The target is phosphoheptose isomerase from the PVC group.

Target sequence: MATGLLRQQVMSKHILESARTIRALSNQTSTLDVSAQALIHVLKSGGKVLTAGNGGSAAEALHMAEELTGRFRSNRRSLPGIALVADATALTCIGNDFGFDFVFSRQVEGLGKPGDLLVLFSTSGLAKNLLAAYQAARQRKLKTLAVLGRDGGMLKGLADYEILVPGRCTERIQEAHQVVLHLLLDAVEQAFA

Starting minibinder sequence: MKLSDEEIKKAVEELKKRYGAKVKAAKYGDKTLYILILSKKVKFPYILVSEYGPFPFLDKELLRRLLKKNFPGFTDSEIDEILKDED

A model of the two together, with the target as the first chain:
Amino acid sequence: MATGLLRQQVMSKHILESARTIRALSNQTSTLDVSAQALIHVLKSGGKVLTAGNGGSAAEALHMAEELTGRFRSNRRSLPGIALVADATALTCIGNDFGFDFVFSRQVEGLGKPGDLLVLFSTSGLAKNLLAAYQAARQRKLKTLAVLGRDGGMLKGLADYEILVPGRCTERIQEAHQVVLHLLLDAVEQAFA
Amino acid sequence: MKLSDEEIKKAVEELKKRYGAKVKAAKYGDKTLYILILSKKVKFPYILVSEYGPFPFLDKELLRRLLKKNFPGFTDSEIDEILKDED
């Protein structure tokens, strides 16, 4: 009776919140284009893309990297994308031996080269392991793109390129981050067609 | 969730004891930020403790960048004083 109708009302509210969060990205198309150009430049210059994130943002990091090496839509050549969340043995080894704060930064040290791009996905901007990865990327002369949420946290303003999705709900921000990564990948697809 | 001033002081004292760090305090409005300076032989010898908790830094230049971007009420002169080497 009332329980099912209440669930539908909650679902409708969440869908509308997602739509509003995504629609607000239309106010950031200049920033999105600058970030897309940076991504394309790195790839055309022979650099590779490293991606990182925690929890649901780790899934987005995986997704972005997979669609570079695999494909997004067309049969363009494979592009170098590596998600730093993909190797569970690296994550457990580094986490156990050096601490979870360093699970991404140590991989940036080993894999990152000047001219590469590190892409960070964070709804809060407060993850210590992402701040450490950013710092390792600066030391190693990588470019950095931060895809952030809320007020951007400690990561706000630090990366070379930044996309900030304001809001308070992690899920709504991650839904918008998914749109962001597909917009960036579509731009890459067009540039490599 | 942001830390209270009491929670910040507690975190600073625990980290100071754990690492034997030098501690510098800097007023920012009605709040106090703390910078802990550890041995230069450790990988992240600076820790900023703020209302967001402790965050480690590789070097002063990265910490300077964060202070400029995330604590814009500081002047460049104030940041220079915070990060000044105490020889």

All structures and binding outcomes here are computed predictions, not measurements.

## Trial 1: L62P

Binder Leu62, in helix 2, rests against target Gln135 and Arg138. L62P is predicted to weaken binding relative to the starting design, which remains the reference. Proline keeps the Gln135 contact but misses Arg138, and its ring may also strain the helix.

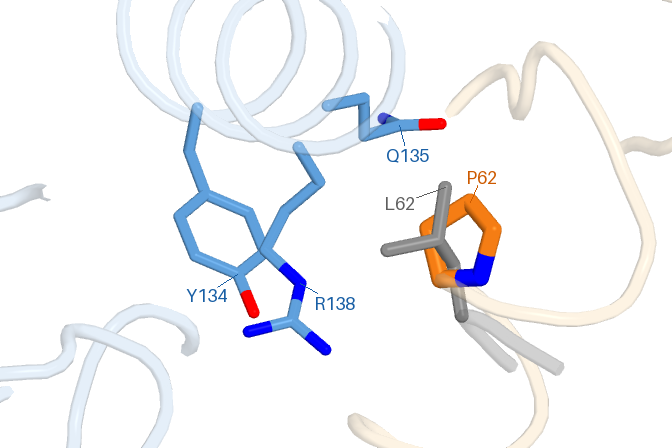
L62P beside target Tyr134, Gln135 and Arg138, with the old side chain gray, the new one orange and target residues blue. Only one of the repeated predictions is pictured each time, with dashes for its possible hydrogen bonds; a bond that most other predictions lack is treated as absent in the text.

## Trial 2: K43G+F57Y+L62F

In the binder, loop residue Lys43 forms a salt bridge with target Glu109, Phe57 in strand 4 touches target Gln135, and Leu62 meets target Gln135 and Arg138. The calculation strongly disfavors the combination. The binder can no longer be placed reliably, so the lost charge and the bulkier side chains cannot be judged separately.

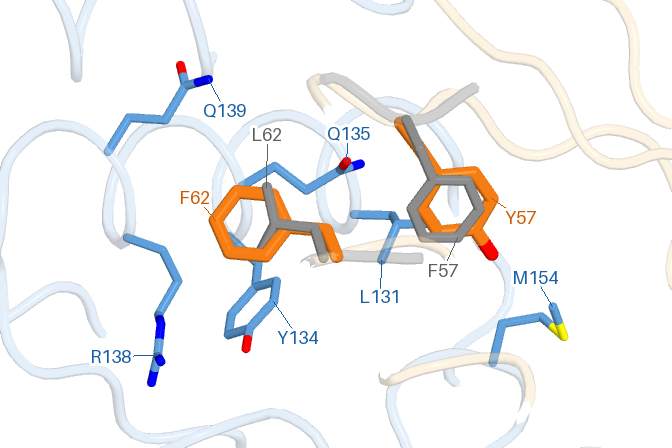
L62F and F57Y near target Leu131, Gln135 and Arg138.

## Trial 3: R65W

Binder Arg65, in helix 2, hydrogen-bonds to target Tyr134 and the Leu158 backbone, and lies against Leu158 and the like-charged Arg138. R65W comes out behind in the prediction. Tryptophan retains the Tyr134 bond and Arg138 packing but loses Leu158, which may cost more than relieving the charge repulsion gains.

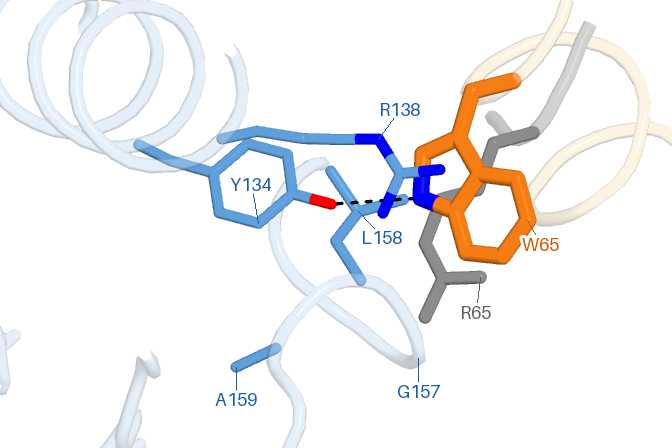
R65W with target Tyr134, Arg138 and Leu158.

## Trial 4: F55M+L66F+D87E

Binder Phe55, in strand 4, sits among target Leu126, Lys128, Leu131 and Met154. Binder Leu66, in helix 2, touches target Met154 and Leu158, while the binder's terminal Asp87 has no lasting contact. These replacements are predicted to destabilize the complex severely. No dependable binding arrangement emerges, possibly because two residues facing the same nonpolar patch change shape at once.

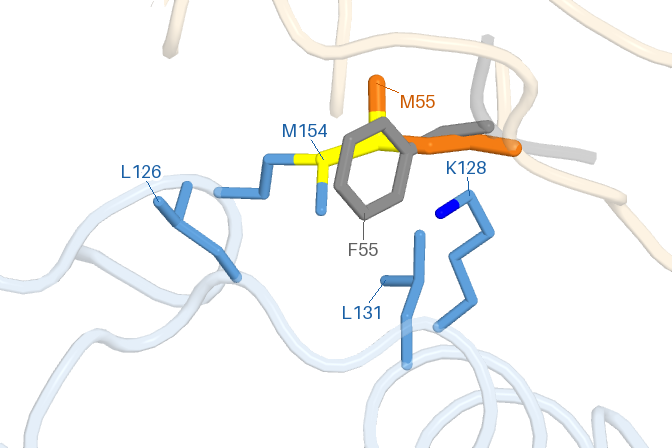
F55M among target Leu126, Lys128, Leu131 and Met154.

## Trial 5: F55L+L62N+R65H

This trial changes binder Phe55, on that nonpolar patch, along with Leu62 and Arg65, which both touch target Arg138. The set is disfavored by the calculation. Leu55 keeps target Leu131 and Met154 but loses Leu126 and Lys128. Asn62 adds a hydrogen bond to the target Gln135 backbone, and His65 preserves arginine's hydrogen bonds but not its packing against target Leu158. Reduced nonpolar coverage plausibly outweighs the gains.

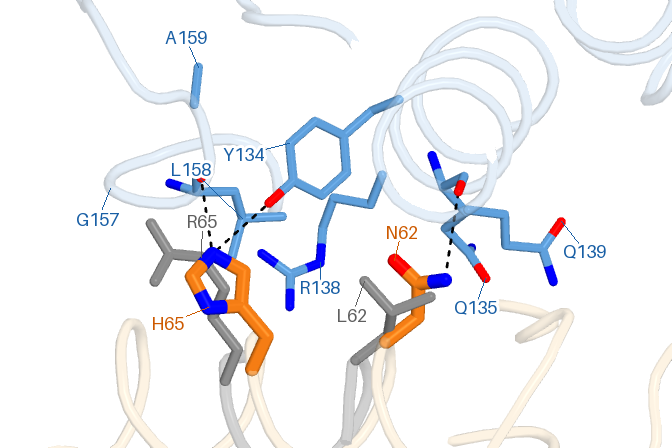
R65H and L62N near target Tyr134, Gln135, Arg138 and Leu158.

## Trial 6: K69N

Binder Lys69, in helix 2, lies across target Gly157 and Leu158. K69N is predicted to impair binding. Asparagine hydrogen-bonds to the Gly157 backbone but gives up Leu158, and binder Arg65 loses its bond to target Tyr134. Lysine's long carbon chain probably provides packing that the shorter amide cannot.

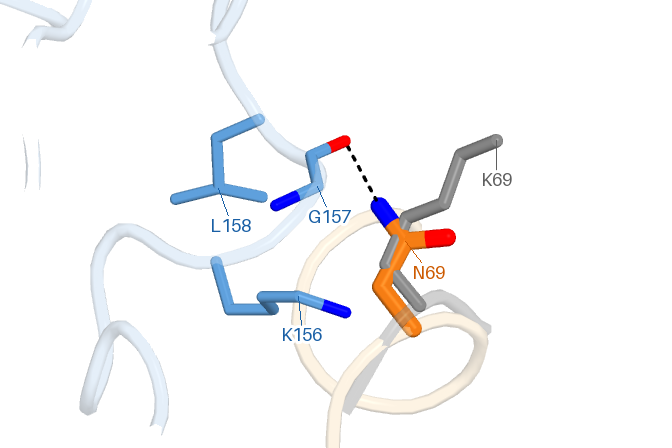
K69N beside target Lys156, Gly157 and Leu158.

## Trial 7: F44A+Y52I+P54V

In the binder's loops, Phe44 touches target Phe102 and Ala132, and Tyr52 touches target Leu126 and Met154. The backbone of binder Pro54, in strand 4, hydrogen-bonds to target Lys128. The variant comes out far behind in the prediction. Its position on the target becomes uncertain, perhaps because two aromatic rings leave the interface together.

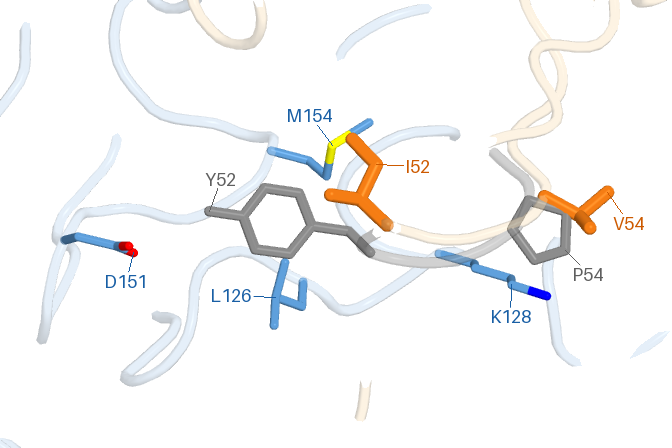
Y52I and P54V near target Leu126, Lys128 and Met154.

## Trial 8: N70K

Binder Asn70, in helix 2, hydrogen-bonds to the backbone of target Lys156. N70K is predicted to strengthen binding, and this design becomes the reference. Lysine bonds to the target Gly153 backbone and lies against Met154, so its length likely lets it combine nonpolar packing with a polar contact. Elsewhere, binder Phe44 gains target Ser105 and Gln135.

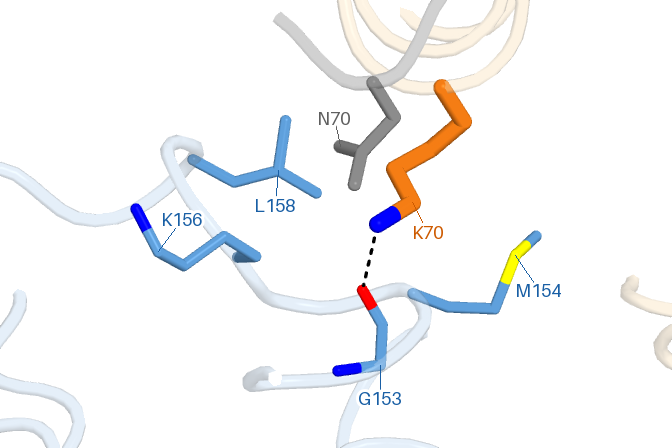
N70K with target Gly153, Met154, Lys156 and Leu158.

## Trial 9: L62V

In the new reference, binder Leu62 still touches target Gln135 and Arg138. The calculation disfavors L62V. Valine contacts Tyr134 and Gln135 but, like proline, misses Arg138. Shorter reach and a poorer fit to helical geometry could explain both results.

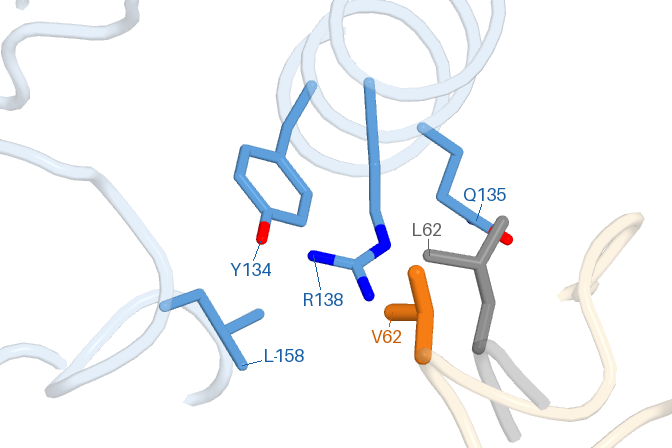
L62V beside target Tyr134, Gln135 and Arg138.

## Trial 10: L66Y

Binder Leu66 now sits against target Leu131 and Met154. L66Y comes out about level in the prediction and is not carried forward. Tyrosine keeps Met154 and trades Leu131 for target Leu158, suggesting that the patch accepts a ring here without profiting from it.

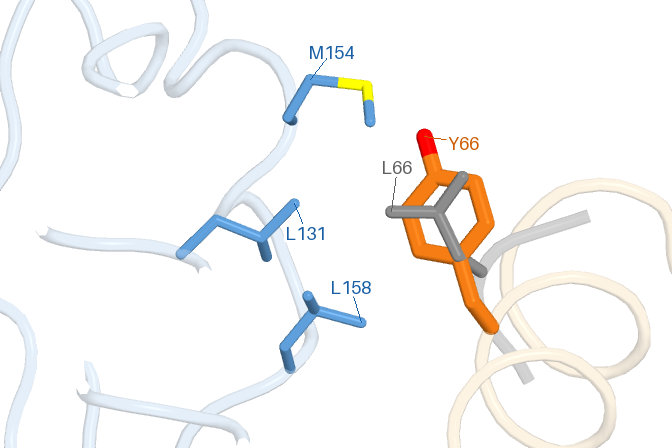
L66Y with target Leu131, Met154 and Leu158.

## Trial 11: Y52M+F55V+K70V

Binder Tyr52, Phe55 and Lys70 all touch target Met154. The two rings also cover target Leu126, and the lysine bonds to the target Gly153 backbone. Together the replacements are predicted to weaken binding greatly. Met52 and Val55 keep Met154 but lose Leu126, Val55 also loses target Leu131, and Val70 makes no lasting contact. The smaller side chains probably leave too much of the patch uncovered.

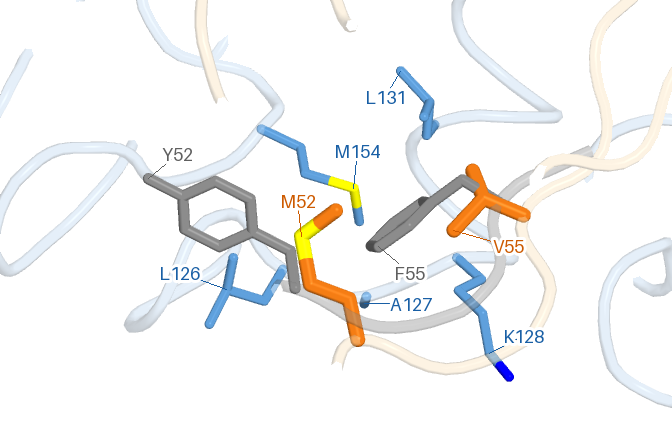
F55V and Y52M near target Leu126, Lys128, Leu131 and Met154.

## Trial 12: F44V+F55V+F57R

Three binder phenylalanines change. Phe44 touches target Phe102, Ser105, Ala132 and Gln135, Phe55 covers the nonpolar patch, and Phe57 meets target Leu131 and Gln135. This variant is heavily disfavored by the calculation. It yields no trustworthy placement, plausibly because so much aromatic surface disappears and a charge arrives beside the patch.

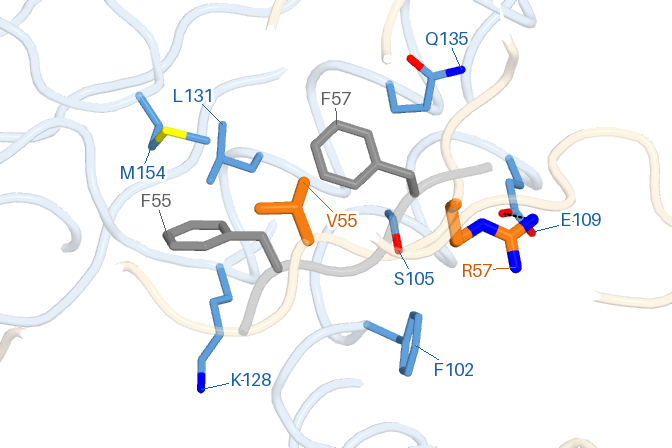
F55V and F57R near target Lys128, Leu131, Gln135 and Met154.

## Trial 13: L15E+F57I+E86L

Binder Phe57 lies against target Leu131 and Gln135, whereas binder Leu15 in helix 1 and Glu86 in the terminal loop have no consistent target contact. The combination comes out far ahead in the prediction and becomes the reference, with N70K retained.

Glu15 only grazes target Lys128, Ile57 just brushes Gln135, and Leu86 remains without a lasting contact. Elsewhere, binder Lys43, Tyr52 and Pro56 gain target Phe98, Gly153 and Asp101 respectively, while binder Phe44 loses target Ser105, Ala132 and Gln135. The binder may settle differently, but the replaced residues' own contacts do not explain the gain, and none can be credited alone.

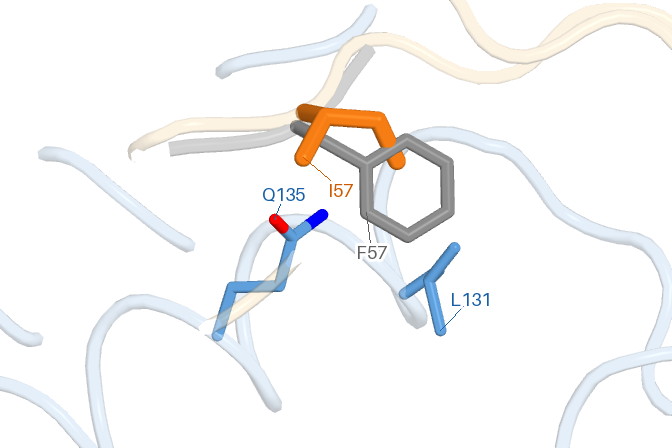
F57I beside target Leu131 and Gln135.

## Trial 14: K43R+Y52I+R65D

Binder Lys43 now touches target Phe98, and Tyr52 spans target Leu126, Gly153 and Met154. Binder Arg65 bonds to target Tyr134 and the Leu158 backbone, next to Arg138. The replacements are predicted to destabilize the complex. Arg43 and Asp65 form salt bridges with target Glu109 and Arg138 respectively, but the Phe98 contact and the hydrogen bonds of position 65 vanish, and Ile52 keeps only Met154. The charge pairs apparently do not repay these losses.

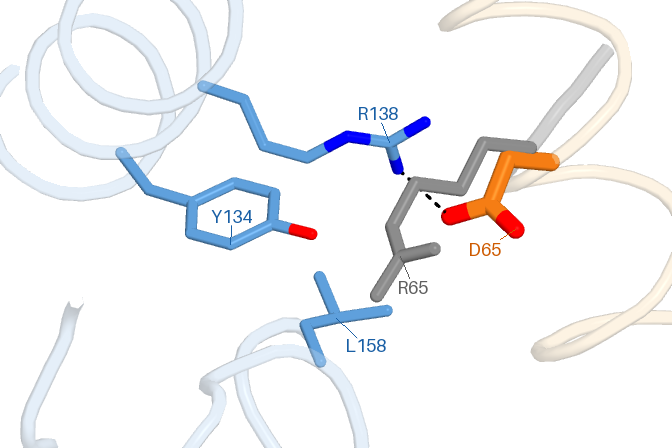
R65D with target Tyr134, Arg138 and Leu158.

## Trial 15: L58Y

Binder Leu58, in a loop, nestles against target Gln135, Ala136 and Gln139, and its backbone hydrogen-bonds to Gln135. L58Y is predicted to impair binding sharply. Tyrosine keeps the bond and both glutamines but loses Ala136, while binder Lys43, Pro56 and Leu62 lose target Phe98, Asp101 and Arg138 respectively. The ring may be too bulky here, disturbing the wider interface.

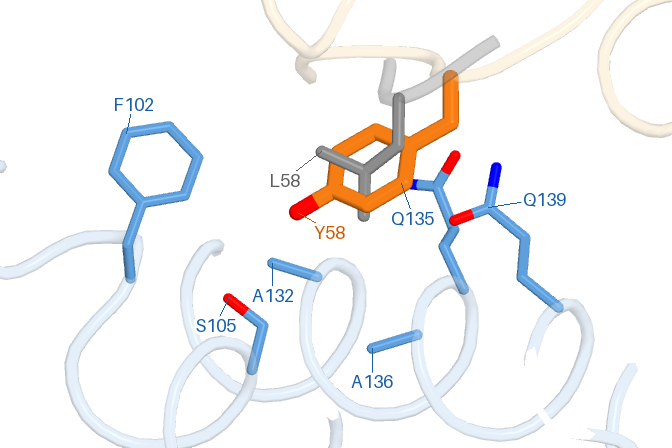
L58Y near target Gln135, Ala136 and Gln139.

## Trial 16: M1W+L48M+P54Y

The binder's terminal Met1, Leu48 in strand 3 and Pro54 in strand 4 make only glancing contact with target Leu126, Met154 and Lys128 respectively. The calculation strongly disfavors this set. Trp1 stays marginal, and Met48 and Tyr54 pack more fully, but binder Lys43, Tyr52 and Pro56 lose target Phe98, Gly153 and Lys128 respectively. The new packing may displace more useful contacts.

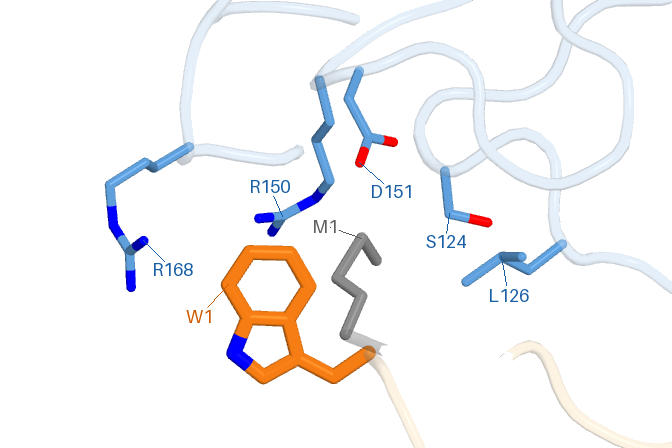
M1W near target Ser124, Leu126 and Arg150.

## Trial 17: E61D

Binder Glu61, in helix 2, has no persistent target contact. E61D is predicted to leave binding essentially unchanged, and the reference stands. Aspartate also makes no lasting contact and carries the same charge, which probably explains the neutral result.

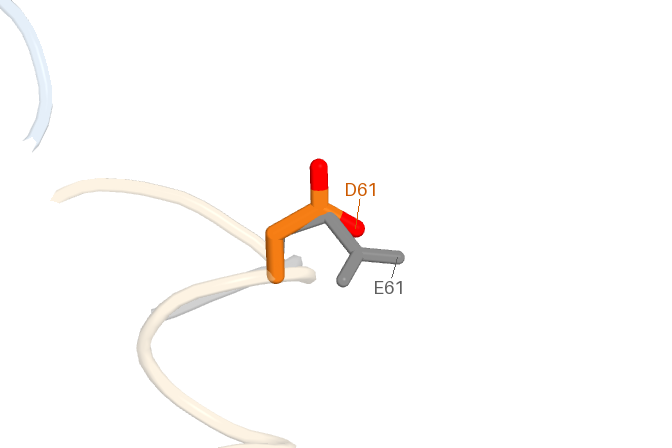
E61D, with no target residue close enough to be drawn.

## Final design

The best design is that of trial 13, carrying L15E+F57I+N70K+E86L. It comes out far ahead of the start in the prediction, and its interface is modelled with confidence.

Final sequence: MKLSDEEIKKAVEEEKKRYGAKVKAAKYGDKTLYILILSKKVKFPYILVSEYGPFPILDKELLRRLLKKKFPGFTDSEIDEILKDLD

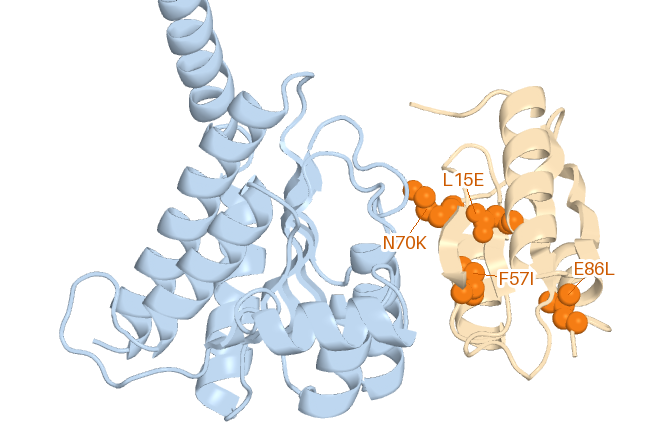
The final complex, with the target pale blue, the binder pale orange and side chains that differ from the start as orange spheres.

## What the predictions favor

The predictions favor broad coverage of the target's nonpolar Leu126, Leu131, Met154 and Leu158. Binder Tyr52 and Phe55 supply aromatic surface here, and every variant lacking either falls behind, although neither is replaced alone. Position 66 accepts leucine or tyrosine. On another part of the site, binder Lys43, Phe44 and Pro56 cover target Phe98, Asp101 and Phe102.

Along the target helix bearing Gln135, Arg138 and Gln139, leucine is preferred at binder positions 58 and 62, and the backbones of binder Pro56 and Leu58 bond to Gln135. Long, positively charged side chains are favored at binder positions 65, 69 and 70, probably because they reach the target loop from Gly153 to Leu158 for packing or backbone hydrogen bonds. Binder Glu15, Ile57 and Leu86 are supported only as a set.

The calculations argue against tyrosine at 58, proline or valine at 62, tryptophan at 65, asparagine at 69, and removing several interface rings together. A new salt bridge or hydrogen bond does not reliably help when existing packing is lost with it.